Scientist: The target is the oligopeptidase A N-terminal domain-containing protein from Aphanomyces.
Target sequence: MVNPLTRCVEDYSLPPFAQLRPDDIAPALRTAMAEFASDLVAIEDDLACPDAEISWESVMDRLEIIDDPLERLWSIVTQLMQVVNVPELRAAHADVQEEIVSLQSKRAQSLVVFQAMTTLRHSAAYESYTTEQQVYVVRVYEEESSAIKFPH
Starting nanobody, the first incumbent, numbered straight along the chain: QVQLVESGGGSVQAGGSLRLSCAASGNTLSKYAVGWFRQAPGKEREGVAALHSSRGITYYADSVKGRFTVSLDNAKNTVYLQMNSLKPEDTALYYCAANKYVAIIGLLRPGAYDYWGQGTQVTVSA
Everything said here about structure or binding is computed, taken from a model's score of the interface and not from an experiment. The first mutation is valine 102 to proline, in CDR3. In the incumbent, Val102 makes only slight contact with the target's Ile65. How does the mutant fare?

Colleague: It ranks far worse, so the starting design remains the incumbent. The model finds no reliable placement for Pro102. Proline stiffens the backbone, which may keep the loop from taking the shape its neighbors need.

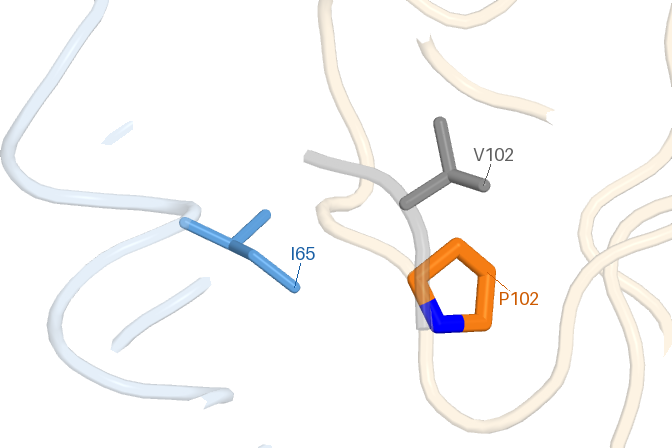
Close-up of valine 102 to proline, laid onto the incumbent's pose, with the old side chain in gray, the new one in orange and the target's Ile65 in blue. Dashes in these pictures mark polar contacts in a single prediction; the description keeps to bonds found in a majority of the models.

Scientist: Next is isoleucine 105 to lysine, also in CDR3. Ile105 rests against the target's Pro69. What does lysine do there?

Colleague: The predicted loss is large, and the incumbent stays. Lys105 has no trustworthy position in the model. A likely reason is that a charged side chain is a poor substitute for a greasy one against proline.

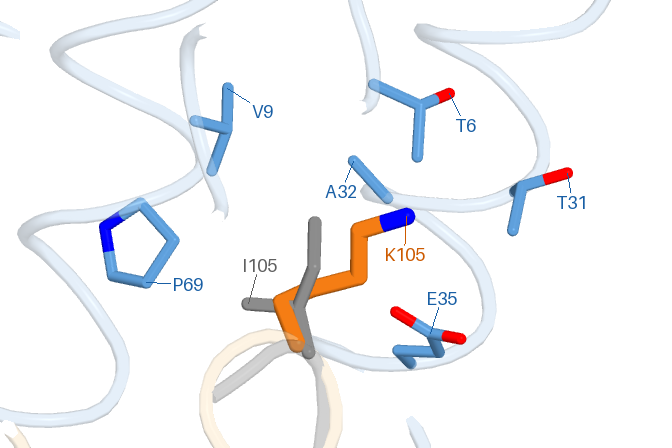
Close-up of isoleucine 105 to lysine, laid onto the incumbent's pose, with the target's Thr6, Val9, Thr31, Ala32, Glu35 and Pro69.

Scientist: Two mutations come together now: tyrosine 59 to threonine in CDR2 and tyrosine 101 to asparagine in CDR3. Tyr59 has no steady contact with the target, while Tyr101 lies against the target's Glu57, Ser58 and Arg62.

Colleague: This double mutant is predicted to bind much more weakly, and it is set aside. Neither new residue is placed with confidence. Losing the broad aromatic ring of Tyr101 may matter, but the pair can't show how much each mutation contributes.

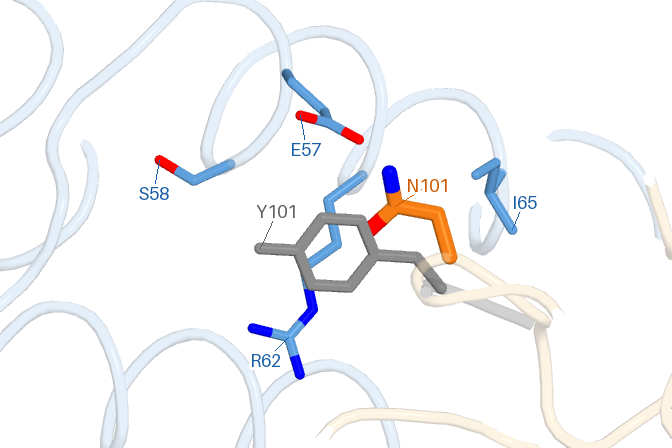
Close-up of tyrosine 101 to asparagine, laid onto the incumbent's pose, with the target's Glu57, Ser58, Arg62 and Ile65.

Scientist: The next mutant carries glycine 106 to phenylalanine, in CDR3. Gly106 has no side chain and no steady contact with the target. Does a large ring fit?

Colleague: It does, according to the model: the mutant ranks better and becomes the incumbent. Phe106 covers the target's Glu10, Tyr12 and Pro69. Nearby, the binder's Ile105 now also touches Glu10, Arg109 forms a salt bridge with the target's Asp11, and Arg55 reaches Val41. Ala103 loses its contact with Ile66. The gain probably comes from the new aromatic surface where there was none.

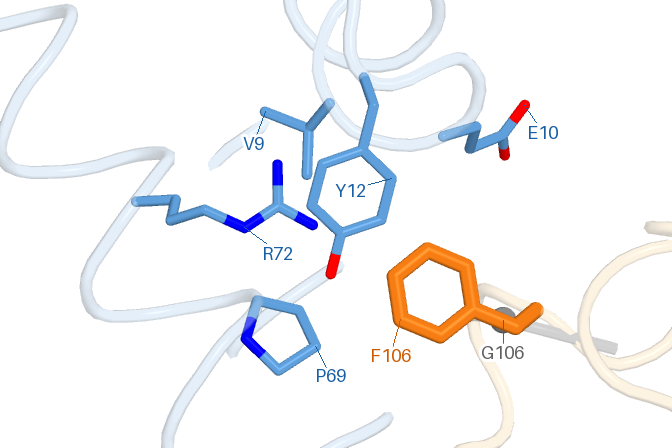
Close-up of glycine 106 to phenylalanine, with the target's Val9, Glu10, Tyr12, Pro69 and Arg72.

Scientist: With Phe106 in place, tyrosine 59 is changed alone, to asparagine. Tyr59 only grazes the target's Glu35.

Colleague: The modelled interface deteriorates sharply, and the Phe106 design remains the incumbent. Asn59 has no steady contact, and a salt bridge between the binder's Arg109 and the target's Glu10 disappears. Tyr59 touches so little that its own contact can't explain the size of the loss; it may help support the binder's own loops.

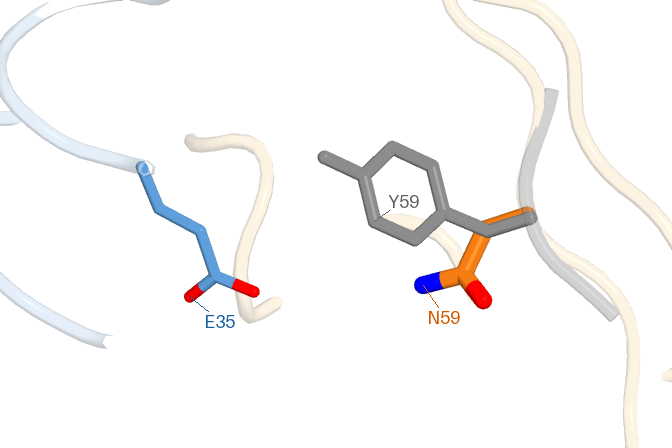
Close-up of tyrosine 59 to asparagine, with the target's Glu35.

Scientist: Now isoleucine 104 to leucine, in CDR3. Ile104 packs against the target's Glu35, Ser38 and Asp39, and its backbone hydrogen-bonds to Asp39. Leucine has the same atoms in a different arrangement.

Colleague: Even so, it is predicted to be strongly deleterious, and the incumbent holds. Leu104 keeps every one of those contacts, backbone hydrogen bond included, so the contacts don't account for the drop. The different branching may fit less well, but that is only a guess.

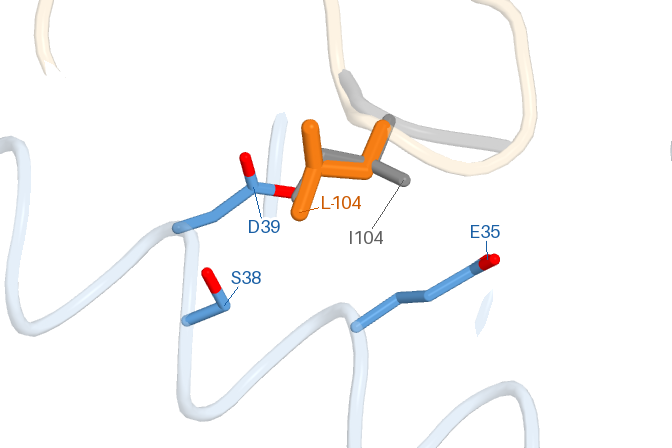
Close-up of isoleucine 104 to leucine, with the target's Glu35, Ser38 and Asp39.

Scientist: Then isoleucine 57 to aspartate, in CDR2. Ile57 makes slight contact with the target's Ser38. This swaps a greasy side chain for a negative one.

Colleague: The mutant is predicted to bind more tightly and takes over as the incumbent. Yet Asp57 has no steady contact with the target, and the binder's Arg55 loses its touch on Val41. Nothing in the contacts explains the gain.

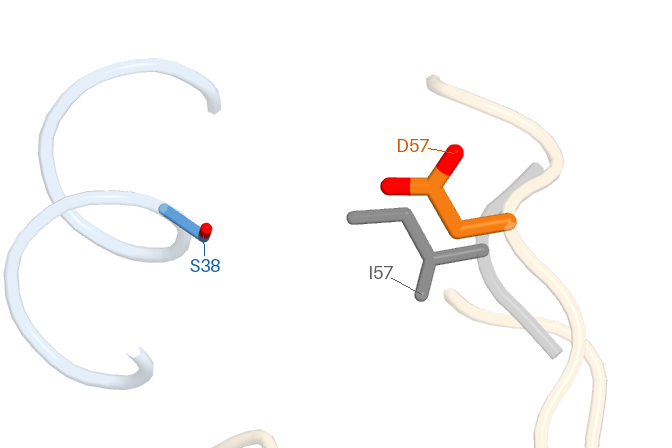
Close-up of isoleucine 57 to aspartate, with the target's Ser38.

Scientist: Arginine 55 to glutamine is next, in CDR2. Arg55 packs on the target's Ala42. Is the positive charge needed?

Colleague: The mutant ranks worse, so Arg55 stays in the incumbent. Gln55 still packs on Ala42, and the binder's Lys100 even gains a salt bridge with the target's Glu57. One plausible cost is the lost positive charge, since this part of the target has acidic residues such as Asp39 and Asp46.

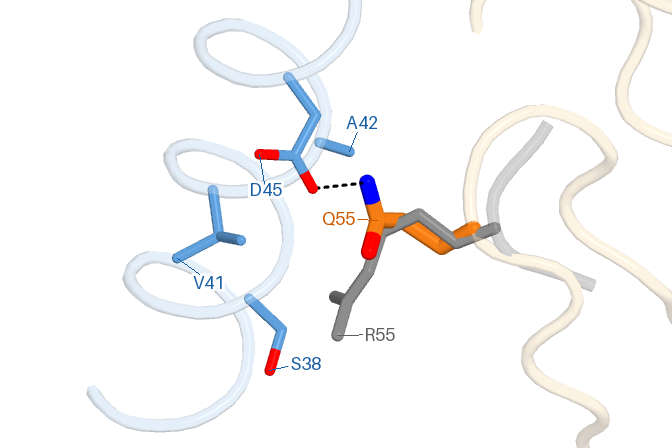
Close-up of arginine 55 to glutamine, with the target's Ser38, Val41, Ala42 and Asp45.

Scientist: Arginine 55 to glutamine returns, this time paired with histidine 52 to arginine. His52, also in CDR2, hydrogen-bonds to the target's Asp39.

Colleague: Together they give a predicted gain, and this double mutant is the new incumbent. Arg52 hydrogen-bonds to the target's Ser38 and forms a salt bridge with Asp39, while Gln55 keeps its place on Ala42. As glutamine 55 alone ranked worse, the improvement likely depends on Arg52, which puts a positive charge beside an acidic residue. Arginine 52 without glutamine 55 is untested.

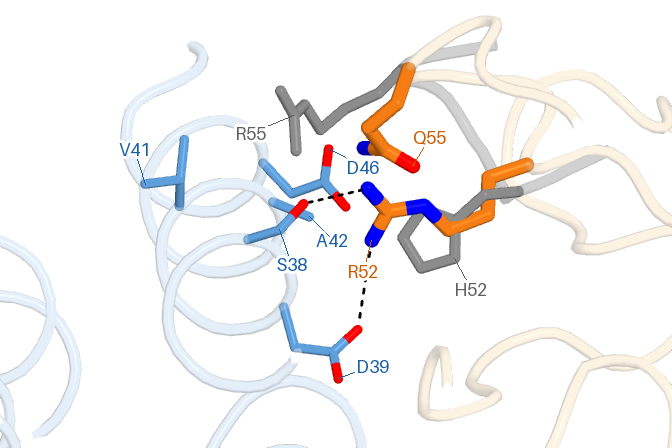
Close-up of histidine 52 to arginine with arginine 55 to glutamine, with the target's Ser38, Asp39, Val41, Ala42 and Asp46.

Scientist: That sets up arginine 52 to valine, which would remove the partner of Ser38 and Asp39.

Colleague: It ranks far worse, and the incumbent keeps Arg52. Val52 has no steady contact with the target, and Ala103 of the binder also comes away from Ile66. Valine can't replace the salt bridge or the hydrogen bond, which is the probable reason.

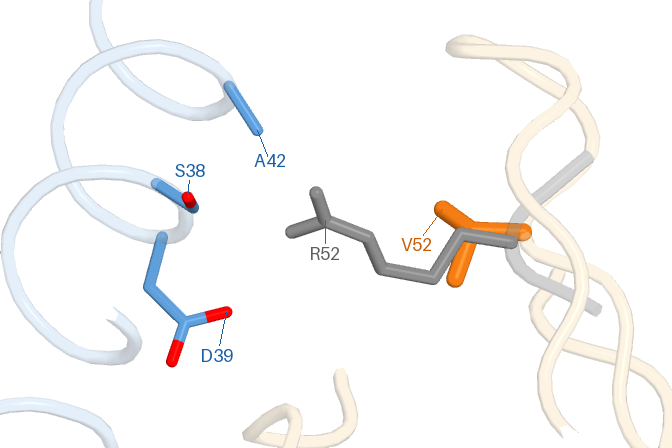
Close-up of arginine 52 to valine, with the target's Ser38, Asp39 and Ala42.

Scientist: Isoleucine 104 to leucine comes up again, now on the improved incumbent. Ile104 still packs on the target's Glu35, Ser38 and Asp39, with its backbone bonded to Asp39. Does the new background change the result?

Colleague: No, the predicted loss is again large, and Ile104 stays. This time Leu104 packs only on Glu35, though the backbone hydrogen bond survives, and Ala103 loses Ile66. The side chain's shape seems to matter here, even if the earlier leucine mutant showed no lost contact.

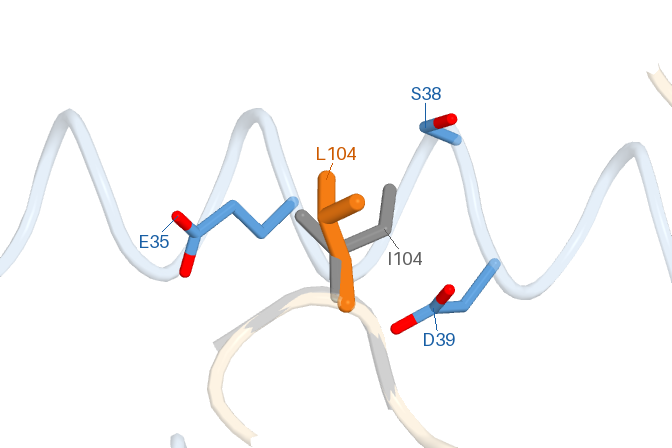
Close-up of isoleucine 104 to leucine in the newer incumbent, with the target's Glu35, Ser38 and Asp39.

Scientist: Tyrosine 101 to glycine follows. Tyr101 covers the target's Glu57, Ser58 and Arg62, and glycine leaves that space empty.

Colleague: The mutant is predicted to bind more weakly, so the incumbent is unchanged. Gly101 has only faint contact with Arg62 and Ile65, and the salt bridge from the binder's Arg109 to Asp11 is lost as well. The missing ring surface is a likely cause.

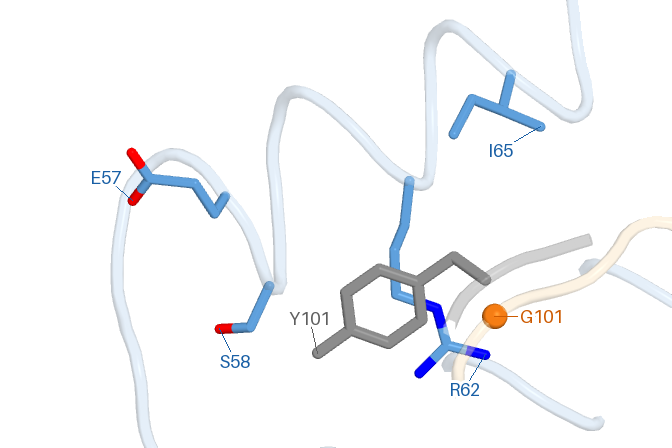
Close-up of tyrosine 101 to glycine, with the target's Glu57, Ser58, Arg62 and Ile65.

Scientist: What of arginine 109 to tyrosine, in CDR3? Arg109 packs on the target's Glu10 and forms a salt bridge with Asp11.

Colleague: The modelled interface deteriorates badly, and Arg109 is retained. Tyr109 does touch Glu10, Asp11 and Tyr12, and Phe106 picks up Val9. But tyrosine carries no positive charge to pair with these acids, which probably outweighs the added contact.

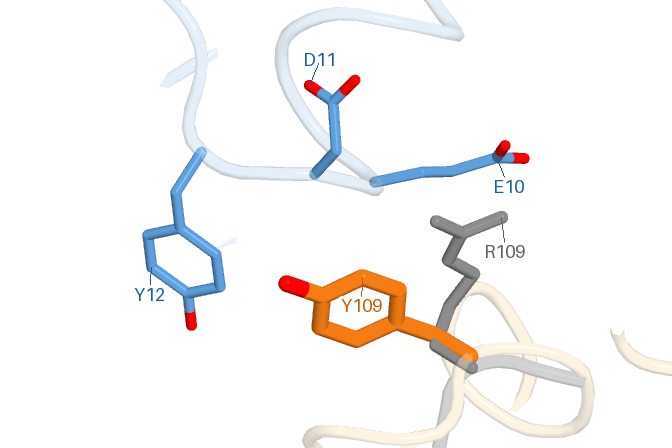
Close-up of arginine 109 to tyrosine, with the target's Glu10, Asp11 and Tyr12.

Scientist: Isoleucine 105 to valine trims the side chain slightly. Ile105 now packs on both Glu10 and Pro69 of the target.

Colleague: There is a predicted loss, and the incumbent stands. Val105 holds on to Pro69 but no longer reaches Glu10, plausibly because it is smaller.

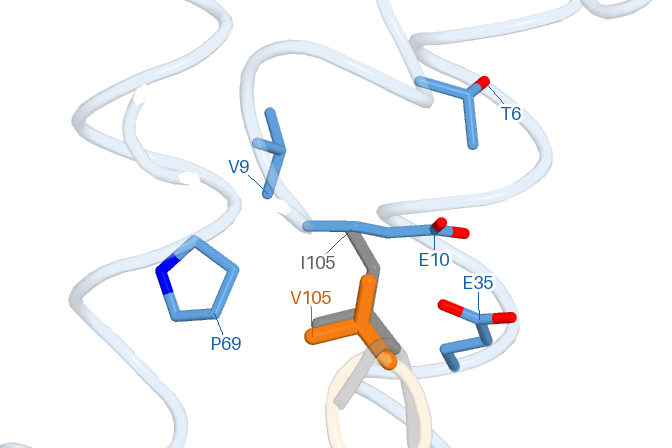
Close-up of isoleucine 105 to valine, with the target's Thr6, Val9, Glu10, Glu35 and Pro69.

Scientist: Alanine 103 to serine adds a single hydroxyl in CDR3. Ala103 packs on the target's Ile66.

Colleague: Small as it is, the mutation is predicted to be highly deleterious, and Ala103 remains. Ser103 makes only glancing contact with Asp39, Ile65, Ile66 and Pro69. A polar group probably sits poorly against the greasy Ile66.

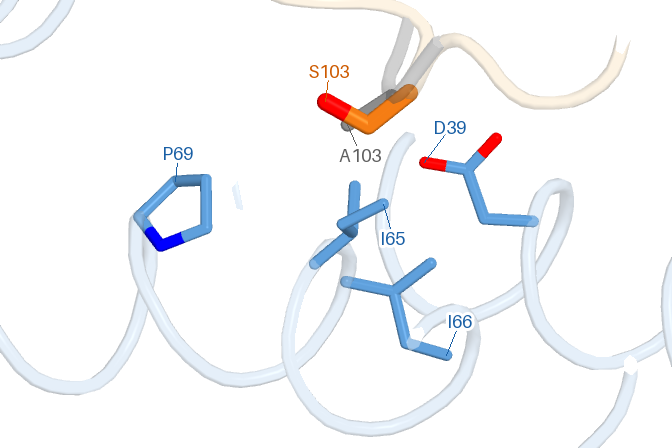
Close-up of alanine 103 to serine, with the target's Asp39, Ile65, Ile66 and Pro69.

Scientist: Serine 54 to glutamate is a CDR2 mutation. Ser54 has no steady contact with the target.

Colleague: This mutant ranks worse and isn't carried forward. Glu54 comes near the target's Asp46, and two negative charges repel, which fits the result.

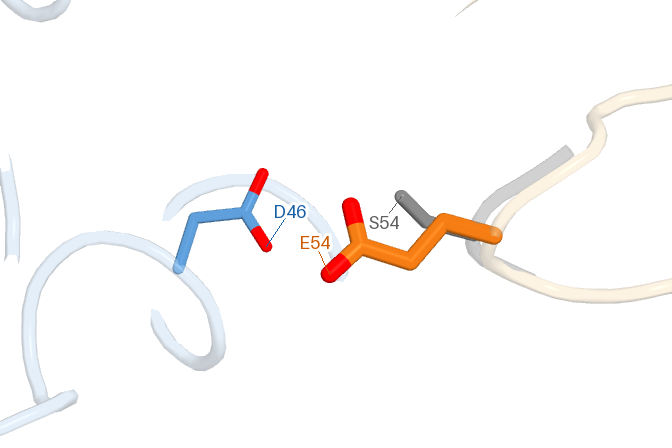
Close-up of serine 54 to glutamate, with the target's Asp46.

Scientist: Isoleucine 105 appears once more, now to leucine, which keeps the size and greasiness. The residue it replaces packs on Glu10 and Pro69.

Colleague: It is still predicted to bind far more weakly, and Ile105 stays. Leu105 keeps Pro69 but loses Glu10. Ala103 shifts from Ile66 to Pro69, and Phe106 gains Val9. Shape, as well as greasiness, seems to count at this position.

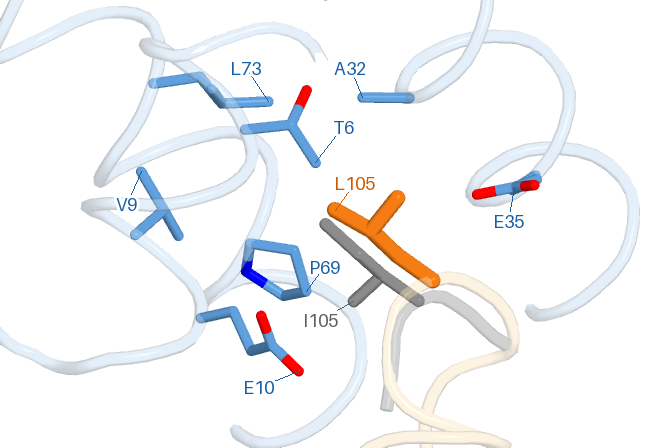
Close-up of isoleucine 105 to leucine, with the target's Thr6, Val9, Glu10, Ala32, Glu35, Pro69 and Leu73.

Scientist: And tyrosine 101 to glutamine? Tyr101 still lies on Glu57, Ser58 and Arg62, and glutamine is polar but has no ring.

Colleague: It ranks far worse, leaving the incumbent as it was. The model can't place Gln101 with confidence. As with the other changes here, the loss of the aromatic ring is the likeliest reason.

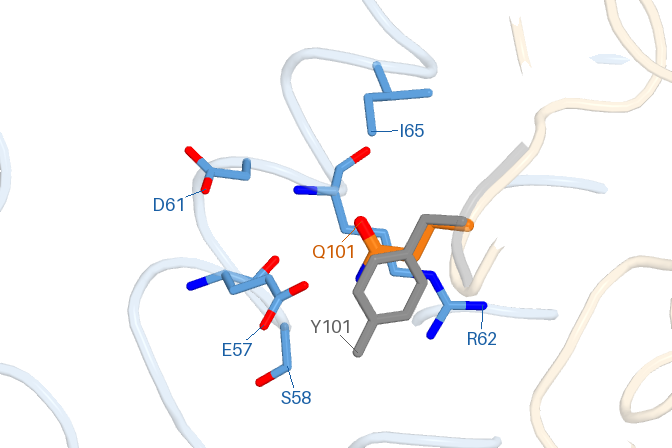
Close-up of tyrosine 101 to glutamine, laid onto the incumbent's pose, with the target's Glu57, Ser58, Asp61, Arg62 and Ile65.

Scientist: Which design is the overall best, then?

Colleague: The incumbent with arginine 52, glutamine 55, aspartate 57 and phenylalanine 106. It ranks far better than the starting nanobody, and its interface is modelled with confidence.
Final sequence: QVQLVESGGGSVQAGGSLRLSCAASGNTLSKYAVGWFRQAPGKEREGVAALRSSQGDTYYADSVKGRFTVSLDNAKNTVYLQMNSLKPEDTALYYCAANKYVAIIFLLRPGAYDYWGQGTQVTVSA

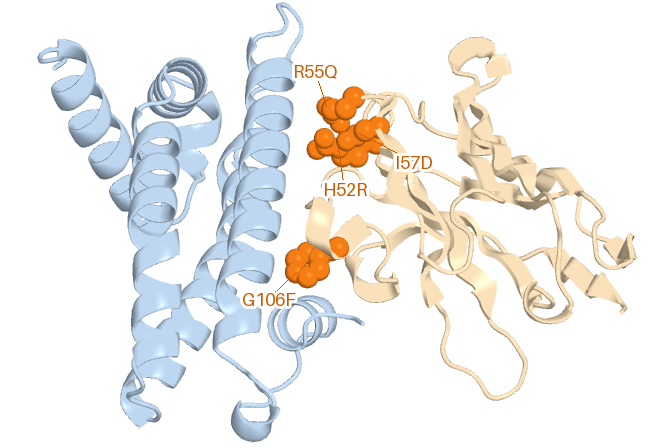
The whole final complex, with the target in pale blue, the binder in pale orange and the side chains that differ from the start as orange spheres.

Scientist: What does this target want from a binder?

Colleague: The predictions favor a CDR3 that presents a greasy, closely shaped surface, framed by positive charges. At 104 and 105 they favor isoleucine: leucine fails at both, and valine and lysine also fail at 105. Position 103 wants small, nonpolar alanine over serine. Tyrosine suits 101, where asparagine (in a double mutant), glycine and glutamine all lose. Phenylalanine at 106 adds useful surface over Glu10, Tyr12 and Pro69.

Scientist: And the charges?

Colleague: The target's acidic residues favor arginine at 109, near Glu10 and Asp11, and at 52, beside Asp39. In the final model, Lys31 in CDR1 also pairs with Asp46. Glutamine at 55 is favored only alongside Arg52. A negative charge at 54, close to Asp46, is best avoided, yet aspartate at 57 helps for reasons the contacts don't show. It also seems wise to keep Tyr59, despite its slight contact, and to keep proline out of 102.